# Reading a Nanobody Interface on an AAA Family ATPase

Target, an AAA family ATPase from Fusobacteriaceae (possibly one domain of it): MKIIFIAGIHGVGKTTFCKKYELKNVYTASELIKNYKIIDGKLTKNIFENQDILIEAISQIKEEKIYLDGHLCLLDFSGKIKELPLELYKKLNILEIILLISTPFKIQERLNKRDKTIYNVELLKKFQEKEIERAKYIAQELNIKLTILEN

Starting nanobody: QVQLQESGGGLVMTGGSLRLSCAVSGRTSYVIAVAWFRQAPGKEREFVSGMMLLEETEYSADSVKDRFTISRDKTKNTVYLQMNSLKPEDTAVYYCAARPWLGAGGRKRGGRDIYWGQGTQVTVSS

The two are predicted to dock like this:
């Protein structure tokens, strides 16, 4: 399985990007986790964390090459931007990261349409800075290609 | 100033269901998370279920995760707690809470780490 990881914070336009370029075999990490829990029905929390669920859901995909829409950092309940562990991306066997970025204003606009909320621009800027920093770190540590595109 | 208004509490029989609502108003642009907590008589306030708005992810305490579901109506800026298969031990005052993002440096100027609603009583009888 070959995975091209499409990274970028919420509101950067990853879904629109995938549709615009008519990418095939695109999967969203959050949807894979959600759908796997529904299909399995009785999967207990004690057996799987979201990371393990994602790895297992991907293992069921039969395509040889996919695009995986996901994130490298998440915002936690304390308001801190948390880095997802390097081990996750190593286990996914990612060959390439395509990182989408946008101006904080464009990100704010897209999120307003999604959530009816005008998020703080400073938060969005810091979140994207962390996502960029994390993408560079992961690409360097795993010796994989990183492409940064403005969307 | 974030204001939270809970509703939907009441008396229900064991095995029954209730849906709590939390209307969020005021300076909602800073809100990054909304959660439900509860406090039973003689006990400390405990986390029930929460939602990270930006990530669109939900979390629930183990004791309720199979019975309670948190959801959001973005057009009404309202967060719901659907409570099914209610038990007497679910009897408590349920509070809605909102977590704002206050910016770098841990801002303390009139902003709070968490804003609380006034609570709504849920009573589960045999």
């Amino acid at each position: 399985m070959k995975i091209i990881f499409i990274a970028g914070i919420h509101g950067v336009g990853k879904t629109t990007f995938c549709k615009k370029y008519e990418l095939k075999n695109v999967y969203t990490a959050s949807e894979l986790i959600k759908n796997y829990k529904i299909i399995d029905g009785k999967l207990t929390k004690n057996i799987f964390e979201n990371q393990d669920i994602l790895i297992e859901a991907i293992s069921q995909i039969k395509e040889e090459k996919i695009y995986l829409d996901g994130h490298l950092c998440l915002l936690d309940f304390s308001g801190k931007i948390k880095e997802l562990p390097l081990e996750l991306y190593k286990k996914l066997n990612i060959l390439e990261i395509i990182l989408l970025i946008s101006t904080p204003f464009k990100i704010q606009e897209r999120l307003n349409k999604r959530d009816k909320t005008i998020y703080n621009v400073e938060l969005l800027k810091k979140f994207q800075e962390k996502e960029i920093e994390r993408a560079k770190y992961i690409a360097q540590e795993l010796n994989i290609k990183l492409t940064i595109l403005e969307n | 100033q974030v204001q939270l208004q809970e509703s939907g509490g009441g008396l229900v029989m064991t095995g029954g269901s209730l849906r709590l609502s939390c209307a969020v108003s005021g300076r909602t642009s800073y809100v990054i998370a909304v959660a439900w907590f509860r406090q039973a008589p003689g006990k400390e306030r405990e986390f029930v279920s929460g939602m990270m708005l930006l990530e669109e992810t939900e979390y629930s305490a183990d004791s309720v995760k199979d019975r309670f579901t948190i959801s959001r109506d973005k057009t009404k800026n309202t967060v719901y707690l659907q409570m099914n298969s209610l038990k007497p031990e679910d009897t408590a005052v349920y509070y809605c809470a909102a977590r704002p993002w206050l910016g770098a440096g841990g801002r303390k100027r009139g902003g709070r780490d968490i804003y609380w609603g006034q609570g709504t009583q849920v009573t589960v009888s045999s």

Every structure and every change in binding described here is computed, taken from how favourably a structure prediction model rates each variant's interface, and none of it is measured.

## The strand around L75 and F77

Take the starting design as the first incumbent. What happens when S29V in CDR1 is combined with G50W in CDR2?

Prediction: this double mutant is predicted to diminish binding strongly, so the incumbent stays. Binder S29 lies lightly against the target's I118, Y119 and N120, and binder G50 only grazes the target's F77. The mutant's placement on the target is not modelled with confidence, so its new contacts cannot be read. Tryptophan is far larger than glycine and may not fit beside F77, but the pair does not show which mutation does the harm.

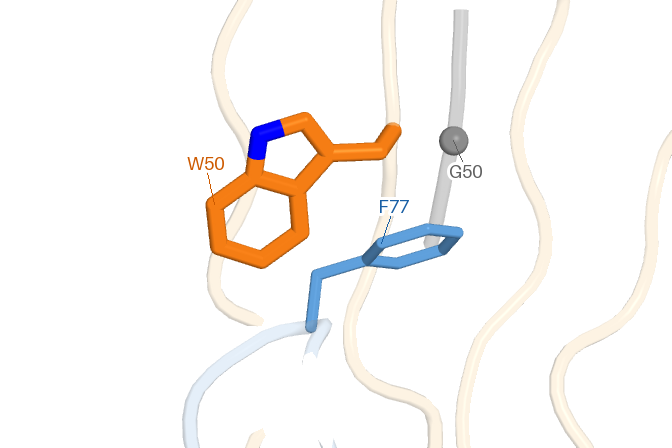
Close-up of G50W, with the old side chain in gray, the new one in orange and the target's F77 in blue. These views use one predicted model apiece and draw its polar contacts as dashes; the text counts only contacts that most of the models share.

How does the incumbent respond to I32V in CDR1 together with E55T in CDR2?

Prediction: binding is again predicted to diminish strongly, and the incumbent is kept. Binder I32 rests against the target's L75. Binder E55 touches H10, L74 and L75, and its side chain hydrogen-bonds to the backbone of L75. No reliable complex is modelled for the mutant. Both new side chains are smaller, so lost contact is a plausible cause, though the two effects cannot be separated.

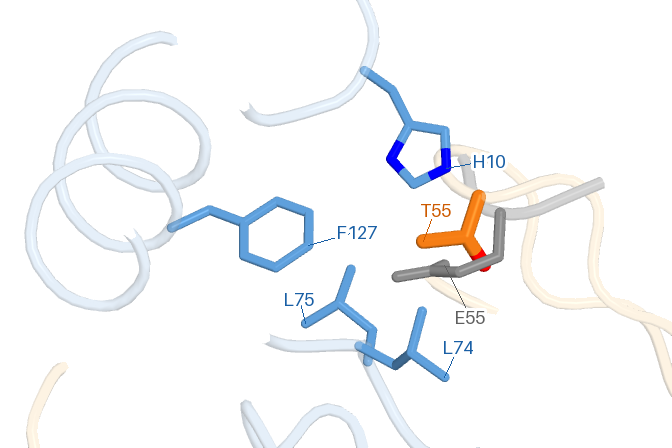
Close-up of E55T, with the target's H10, L74, L75 and F127.

What if A33R in CDR1 is paired with W101Y in CDR3?

Prediction: this mutant is predicted to diminish binding by a large margin, so the incumbent carries on. Binder A33 is a small residue against the target's F77, while binder W101 covers G79, N120, E122 and L123. The model cannot settle on a pose for the pair. Arginine brings bulk and charge to a spot facing an aromatic ring, which may be unfavourable, but W101Y could be equally responsible.

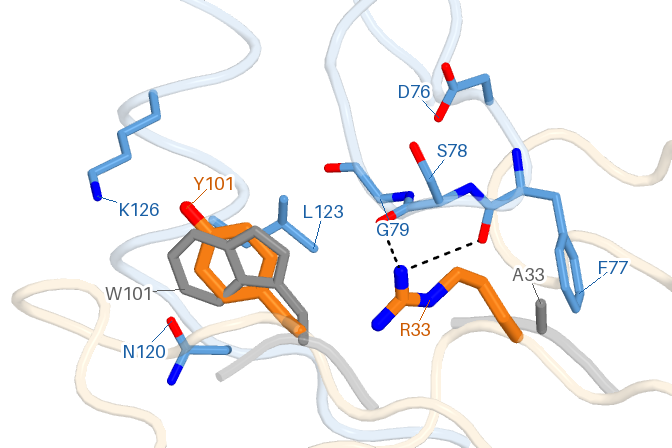
Close-up of W101Y and A33R, with target residues including F77, G79, N120 and L123.

Next, M52Y in CDR2 is combined with A104L in CDR3. Is binding helped or hurt?

Prediction: the combination is predicted to diminish binding strongly, leaving the incumbent in place. Binder M52 touches the target's L75, D76 and F77, whereas binder A104 makes only slight contact with E122 and K126. The mutant's arrangement is too uncertain to interpret. Tyrosine is more rigid and more polar than methionine, so it may suit this strand less well, but A104L remains a possible culprit.

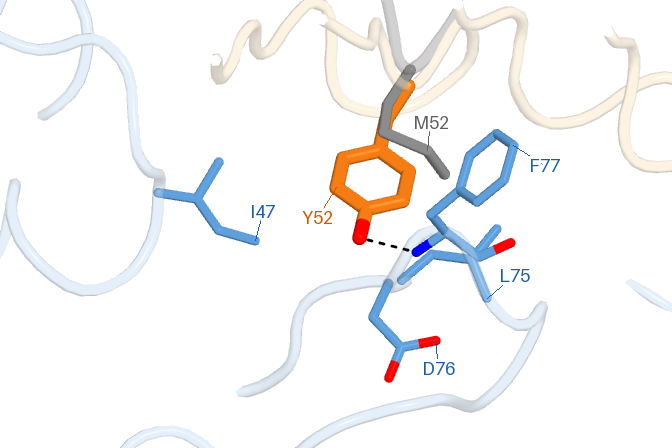
Close-up of M52Y, with the target's I47, L75, D76 and F77.

## Around CDR2 position 54

Now a single mutation in CDR2, L54V. Does a slightly shorter nonpolar side chain serve as well?

Prediction: L54V is predicted to diminish binding strongly, and the incumbent does not change. Binder L54 contacts the target's L111, Y119 and F127, and its backbone hydrogen-bonds to H10 and R114. With valine, the complex is no longer modelled confidently. Valine is nonpolar too, so the likelier problem is its smaller size, which may leave these target residues poorly covered.

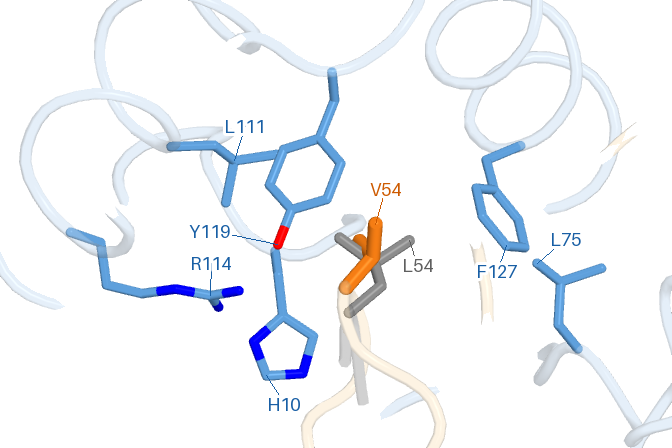
Close-up of L54V, with the target's H10, L75, L111, R114, Y119 and F127.

What does a charge do at the same position, in L54E?

Prediction: this mutant, too, is predicted to diminish binding strongly, so leucine remains in the incumbent. The surroundings are the same: the target's L111, Y119 and F127 around the side chain. No trustworthy pose emerges with glutamate. Its negative charge probably sits badly among these largely nonpolar neighbours, even with the target's R114 nearby.

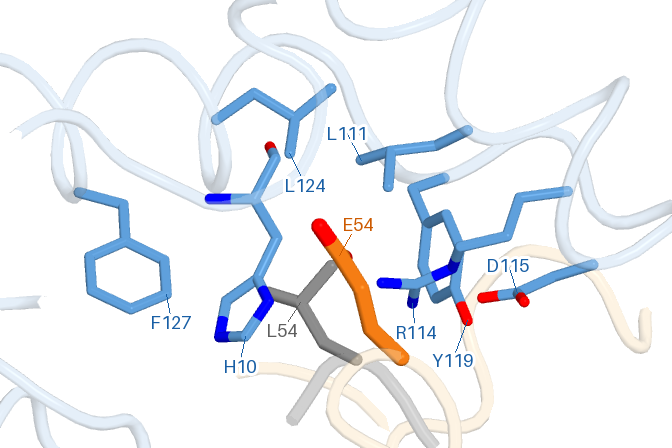
Close-up of L54E, laid onto the earlier design's pose, with target residues including L111, R114, Y119 and F127.

T28L replaces a small polar residue in CDR1 with a larger nonpolar one. What follows?

Prediction: T28L is predicted to diminish binding strongly, and the incumbent stands. Binder T28 has only a slight contact with the target's T117, and the mutant's own contacts are unreadable because its pose is uncertain. So large a drop is not explained by the contacts.

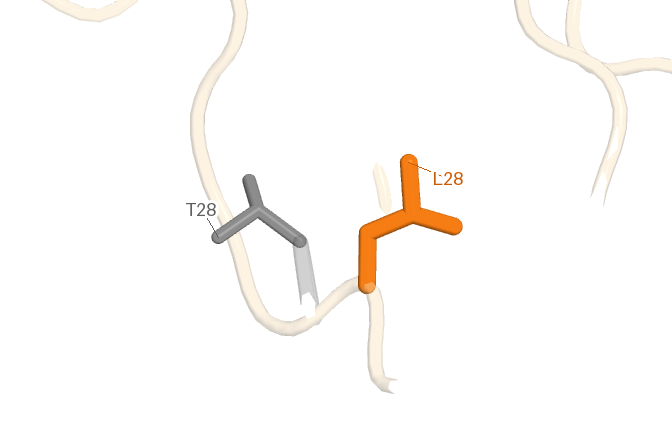
Close-up of T28L, laid onto the earlier design's pose, with no target residue close enough to be drawn.

In CDR2, how does E55Y fare on its own?

Prediction: E55Y is predicted to diminish binding strongly; the incumbent keeps its glutamate. Binder E55 touches the target's H10, L74 and L75, and its side chain hydrogen-bonds to the backbone of L75. The model gives no dependable complex for the tyrosine version. A bulky aromatic ring may simply be too large for the space that glutamate occupies.

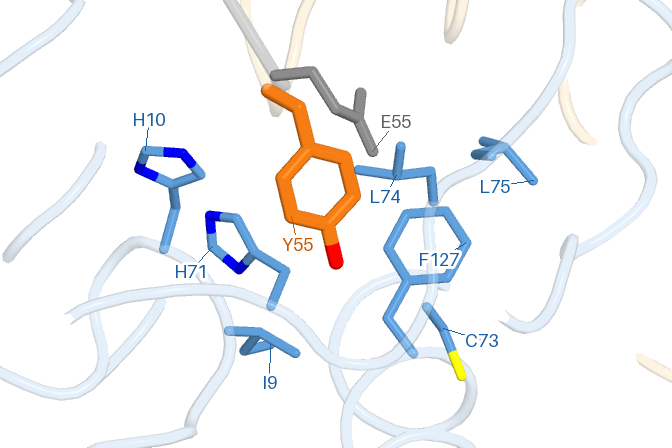
Close-up of E55Y, with target residues including H10, L74, L75 and F127.

Back at position 54, what does L54M do?

Prediction: L54M is predicted to boost binding, and this mutant becomes the incumbent. The backbone hydrogen bonds to the target's H10 and R114 remain, as do the contacts with L111, Y119 and F127. The methionine adds contacts with H10 and L124, and binder Y59 now touches the target's K45. Methionine is long, flexible and nonpolar, which plausibly lets it reach more of this surface.

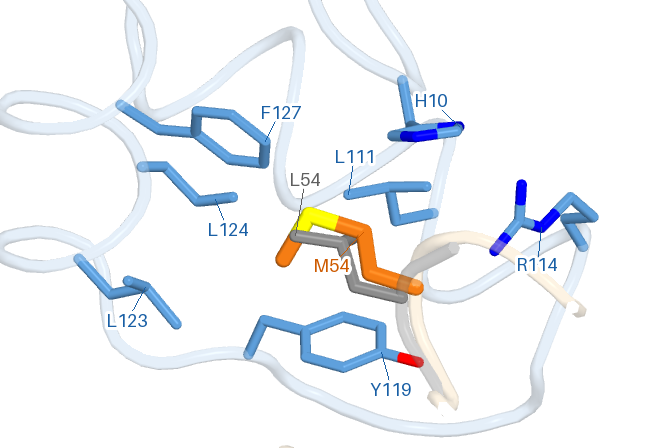
Close-up of L54M, with target residues including H10, L111, Y119, L124 and F127.

## The T117 to N120 loop and its neighbours

With M54 now in place, what does V31I in CDR1 change?

Prediction: V31I is predicted to boost binding, and the new incumbent carries both M54 and I31. The direct change is small: V31 grazes the target's Y119, and I31 grazes T117 as well. More happens next door, where binder Y30 gains contacts with I118 and Y119 and a backbone-to-backbone hydrogen bond with I118. In exchange, binder Y59 loses contacts with K45 and N46, and binder R72 loses a hydrogen bond to T117. The gains at Y30 may outweigh these losses.

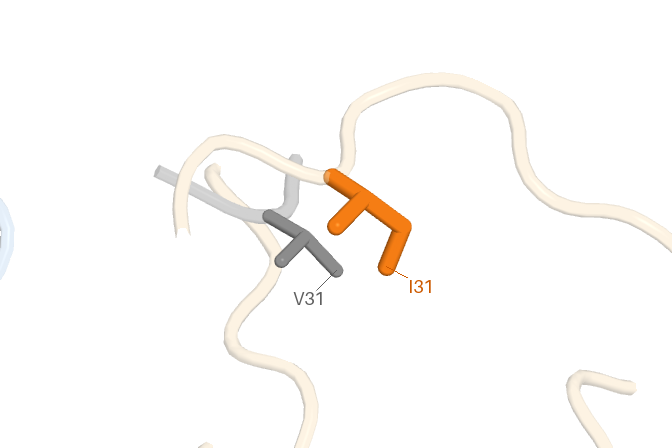
Close-up of V31I, with no target residue close enough to be drawn.

Can this incumbent accept S29T and I32A, both in CDR1?

Prediction: the double mutant is predicted to diminish binding strongly, so neither mutation is carried forward. Binder S29 lies lightly against the target's T117 and I118, while binder I32 contacts L75 and Y119. The mutant has no reliably modelled pose. Alanine offers much less nonpolar surface than isoleucine, a likely handicap, though S29T is not cleared.

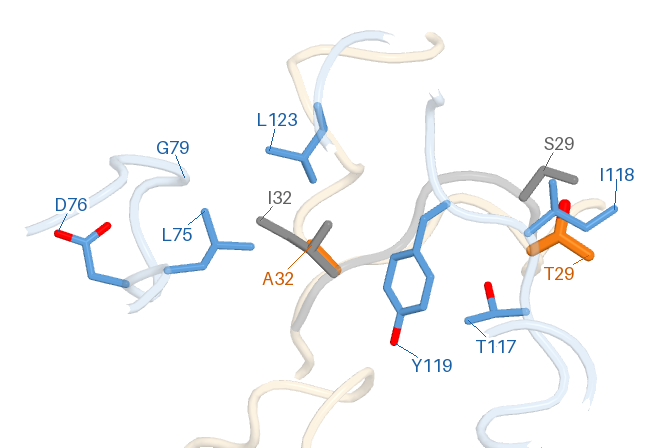
Close-up of I32A and S29T, laid onto the earlier design's pose, with target residues including L75, T117, I118 and Y119.

If methionine works at CDR2 position 54, does the still larger side chain of M54W?

Prediction: M54W is predicted to diminish binding strongly, and M54 stays in the incumbent. That methionine contacts the target's H10, L111, Y119, L124 and F127, with backbone hydrogen bonds to H10, R114 and Y119. The tryptophan mutant cannot be placed confidently. Its side chain is nonpolar for the most part but bulky and rigid, so it is probably too big here.

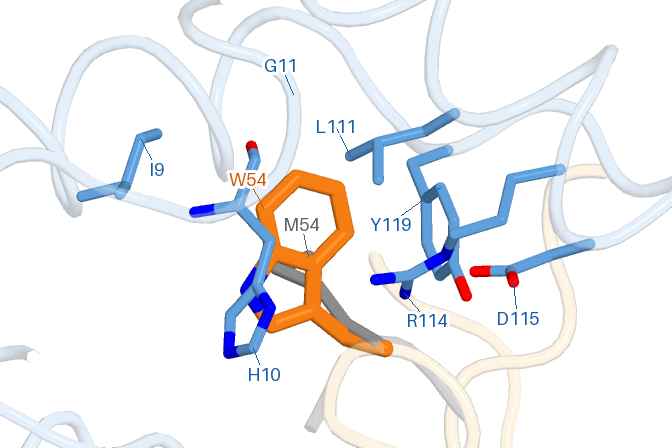
Close-up of M54W, laid onto the earlier design's pose, with target residues including H10, L111, R114 and Y119.

What becomes of binding when Y30V in CDR1 joins E56W in CDR2?

Prediction: this pair is predicted to diminish binding strongly, and the incumbent is retained. Binder Y30 contacts the target's I118, Y119 and N120. Binder E56 forms a salt bridge with R114, despite the like charge of D115 close by. The mutant's complex is left unresolved. Tryptophan cannot form that salt bridge, which may matter, but Y30V also removes an aromatic ring, and the blame cannot be divided.

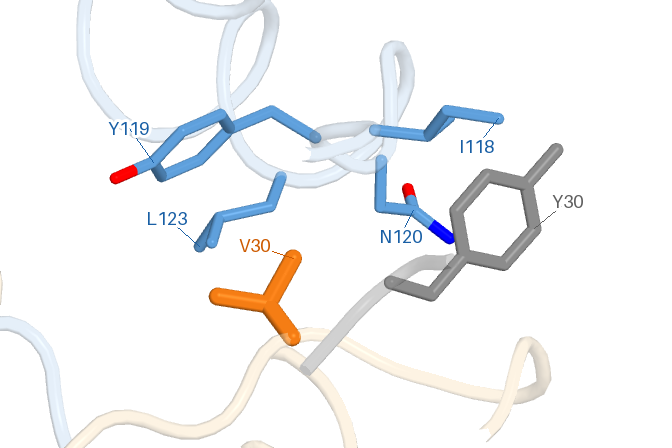
Close-up of Y30V, with the target's I118, Y119, N120 and L123.

And E56G in CDR2 with W101I in CDR3?

Prediction: these mutations together are predicted to diminish binding strongly, so the incumbent survives. Besides the salt bridge from binder E56 to the target's R114, binder W101 is at stake. It covers G79, N120, E122, L123 and K126, and its side chain hydrogen-bonds to the backbone of G79. Again the model commits to no pose. Isoleucine cannot make that hydrogen bond and glycine cannot make the salt bridge, so either loss could contribute.

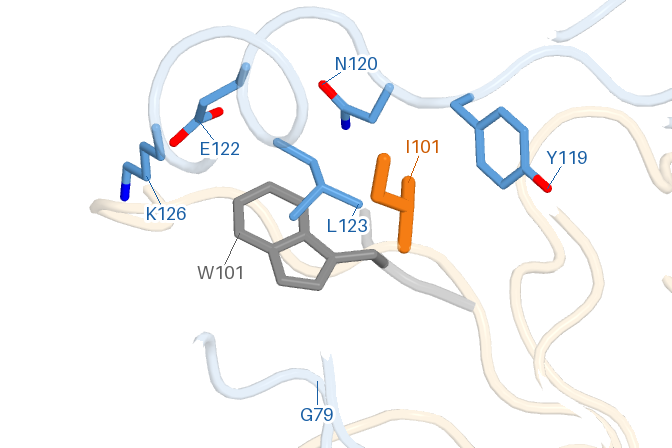
Close-up of W101I, laid onto the earlier design's pose, with target residues including G79, N120, E122 and L123.

## The edge of CDR3 and the middle of CDR2

A104G trims a small CDR3 residue to the smallest of all. Does it matter?

Prediction: A104G is predicted to leave binding about unchanged, and the incumbent keeps its alanine. Binder A104 makes slight contact with the target's E122, and G104 does the same. With so little side chain involved, a neutral result is unsurprising.

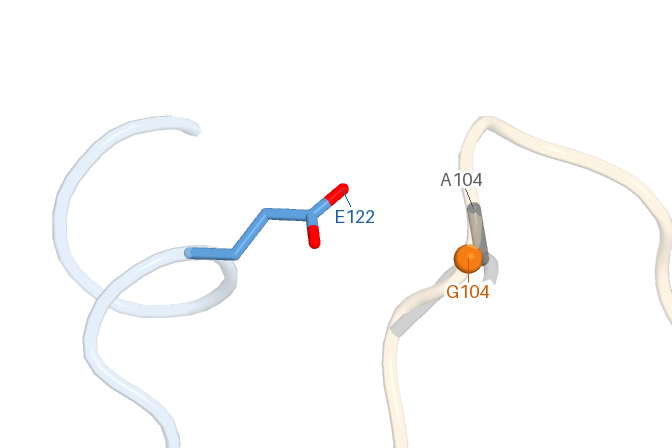
Close-up of A104G, with the target's E122.

What does the aromatic mutation L53F do in CDR2?

Prediction: L53F is predicted to diminish binding strongly, so L53 remains. The backbone hydrogen bond from position 53 to the target's R114 persists, and binder K74 gains contact with R114. Elsewhere, binder Y30 loses its backbone hydrogen bond with I118 and its contact with Y119, and binder W101 loses its hydrogen bond to the backbone of G79. The bulkier ring may disturb these neighbours.

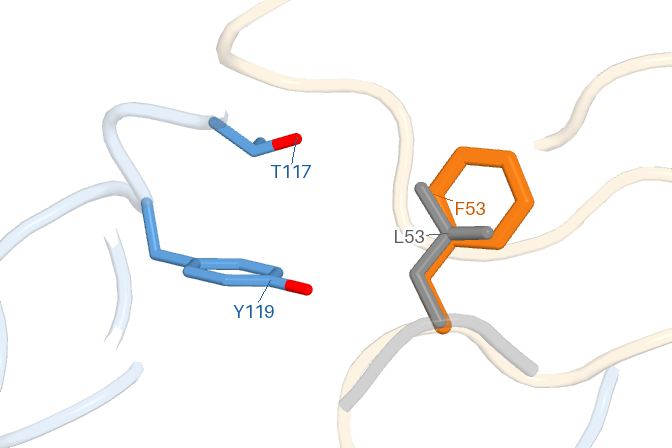
Close-up of L53F, with the target's T117 and Y119.

Finally for this region, how do V34Y in CDR1 and E55Q in CDR2 act together?

Prediction: the double mutant is predicted to boost binding, and it becomes the incumbent. Y34 grazes the target's F77 just as V34 does. Q55 keeps the side-chain hydrogen bond to the backbone of L75 and the contact with H10, and adds contacts with L74 and L75. Binder L53 gains contact with T117, and binder R72 a hydrogen bond to the backbone of K116, while M54 loses L124. Glutamine is uncharged but still polar, which may suit this site, yet V34Y could share the credit.

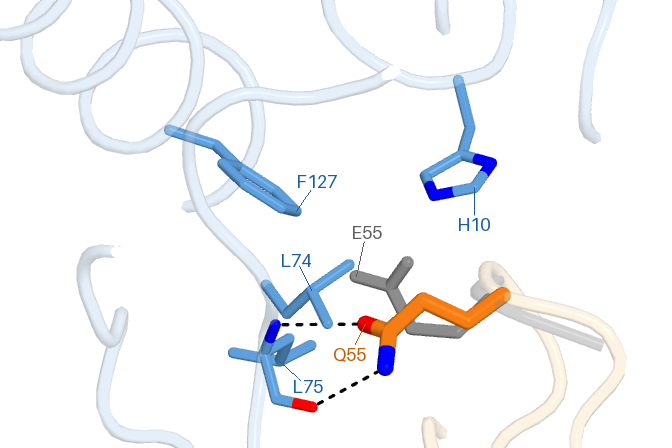
Close-up of E55Q, with the target's H10, L74, L75 and F127.

## The finished interface

This incumbent is the overall best. It carries V31I, V34Y, L54M and E55Q, and is predicted to bind far better than the starting design.

Final nanobody: QVQLQESGGGLVMTGGSLRLSCAVSGRTSYIIAYAWFRQAPGKEREFVSGMMLMQETEYSADSVKDRFTISRDKTKNTVYLQMNSLKPEDTAVYYCAARPWLGAGGRKRGGRDIYWGQGTQVTVSS

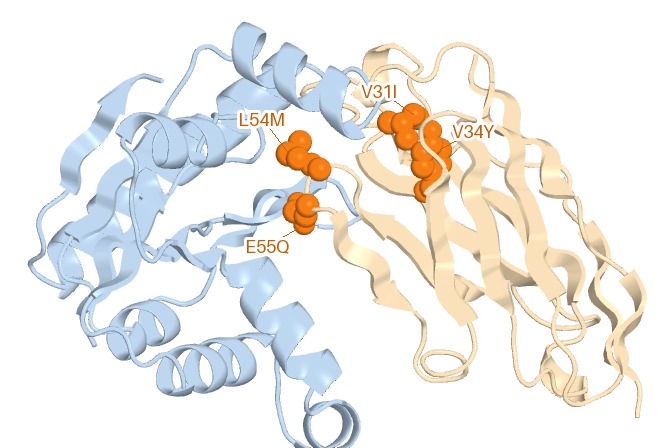
The whole final complex, with the target in pale blue, the binder in pale orange and the side chains that differ from the start as orange spheres.

## What this target wants from a binder

The predictions favor a long, flexible, nonpolar side chain at binder position 54, facing the target's H10, L111, Y119 and F127. This is the best-supported lesson, because each mutation there is tested alone: methionine improves on leucine, while valine, glutamate and tryptophan all fare much worse.

At position 55, they favor a side chain of moderate size that can hydrogen-bond to the backbone of L75. Glutamine appears in an improved design, though alongside V34Y. Tyrosine alone is strongly disfavored, and threonine fails in company with I32V.

In CDR1, isoleucine at position 31 is favored over valine. Keeping I32 against L75 and Y119, and Y30 beside Y119 and N120, looks prudent, but the mutations there are tested only in pairs. The same doubt covers small A33 and flexible M52 near F77, E56 with its salt bridge to R114, and broad, aromatic W101 over G79, N120 and L123.

The predictions advise against leucine at position 28 and phenylalanine at position 53, even though the direct contacts say little about why. Position 104 tolerates glycine and seems to offer little to gain. Binder R72, K74 and R99 hydrogen-bond to the target's backbone in the final model, but they are never mutated, so their importance is only suggested.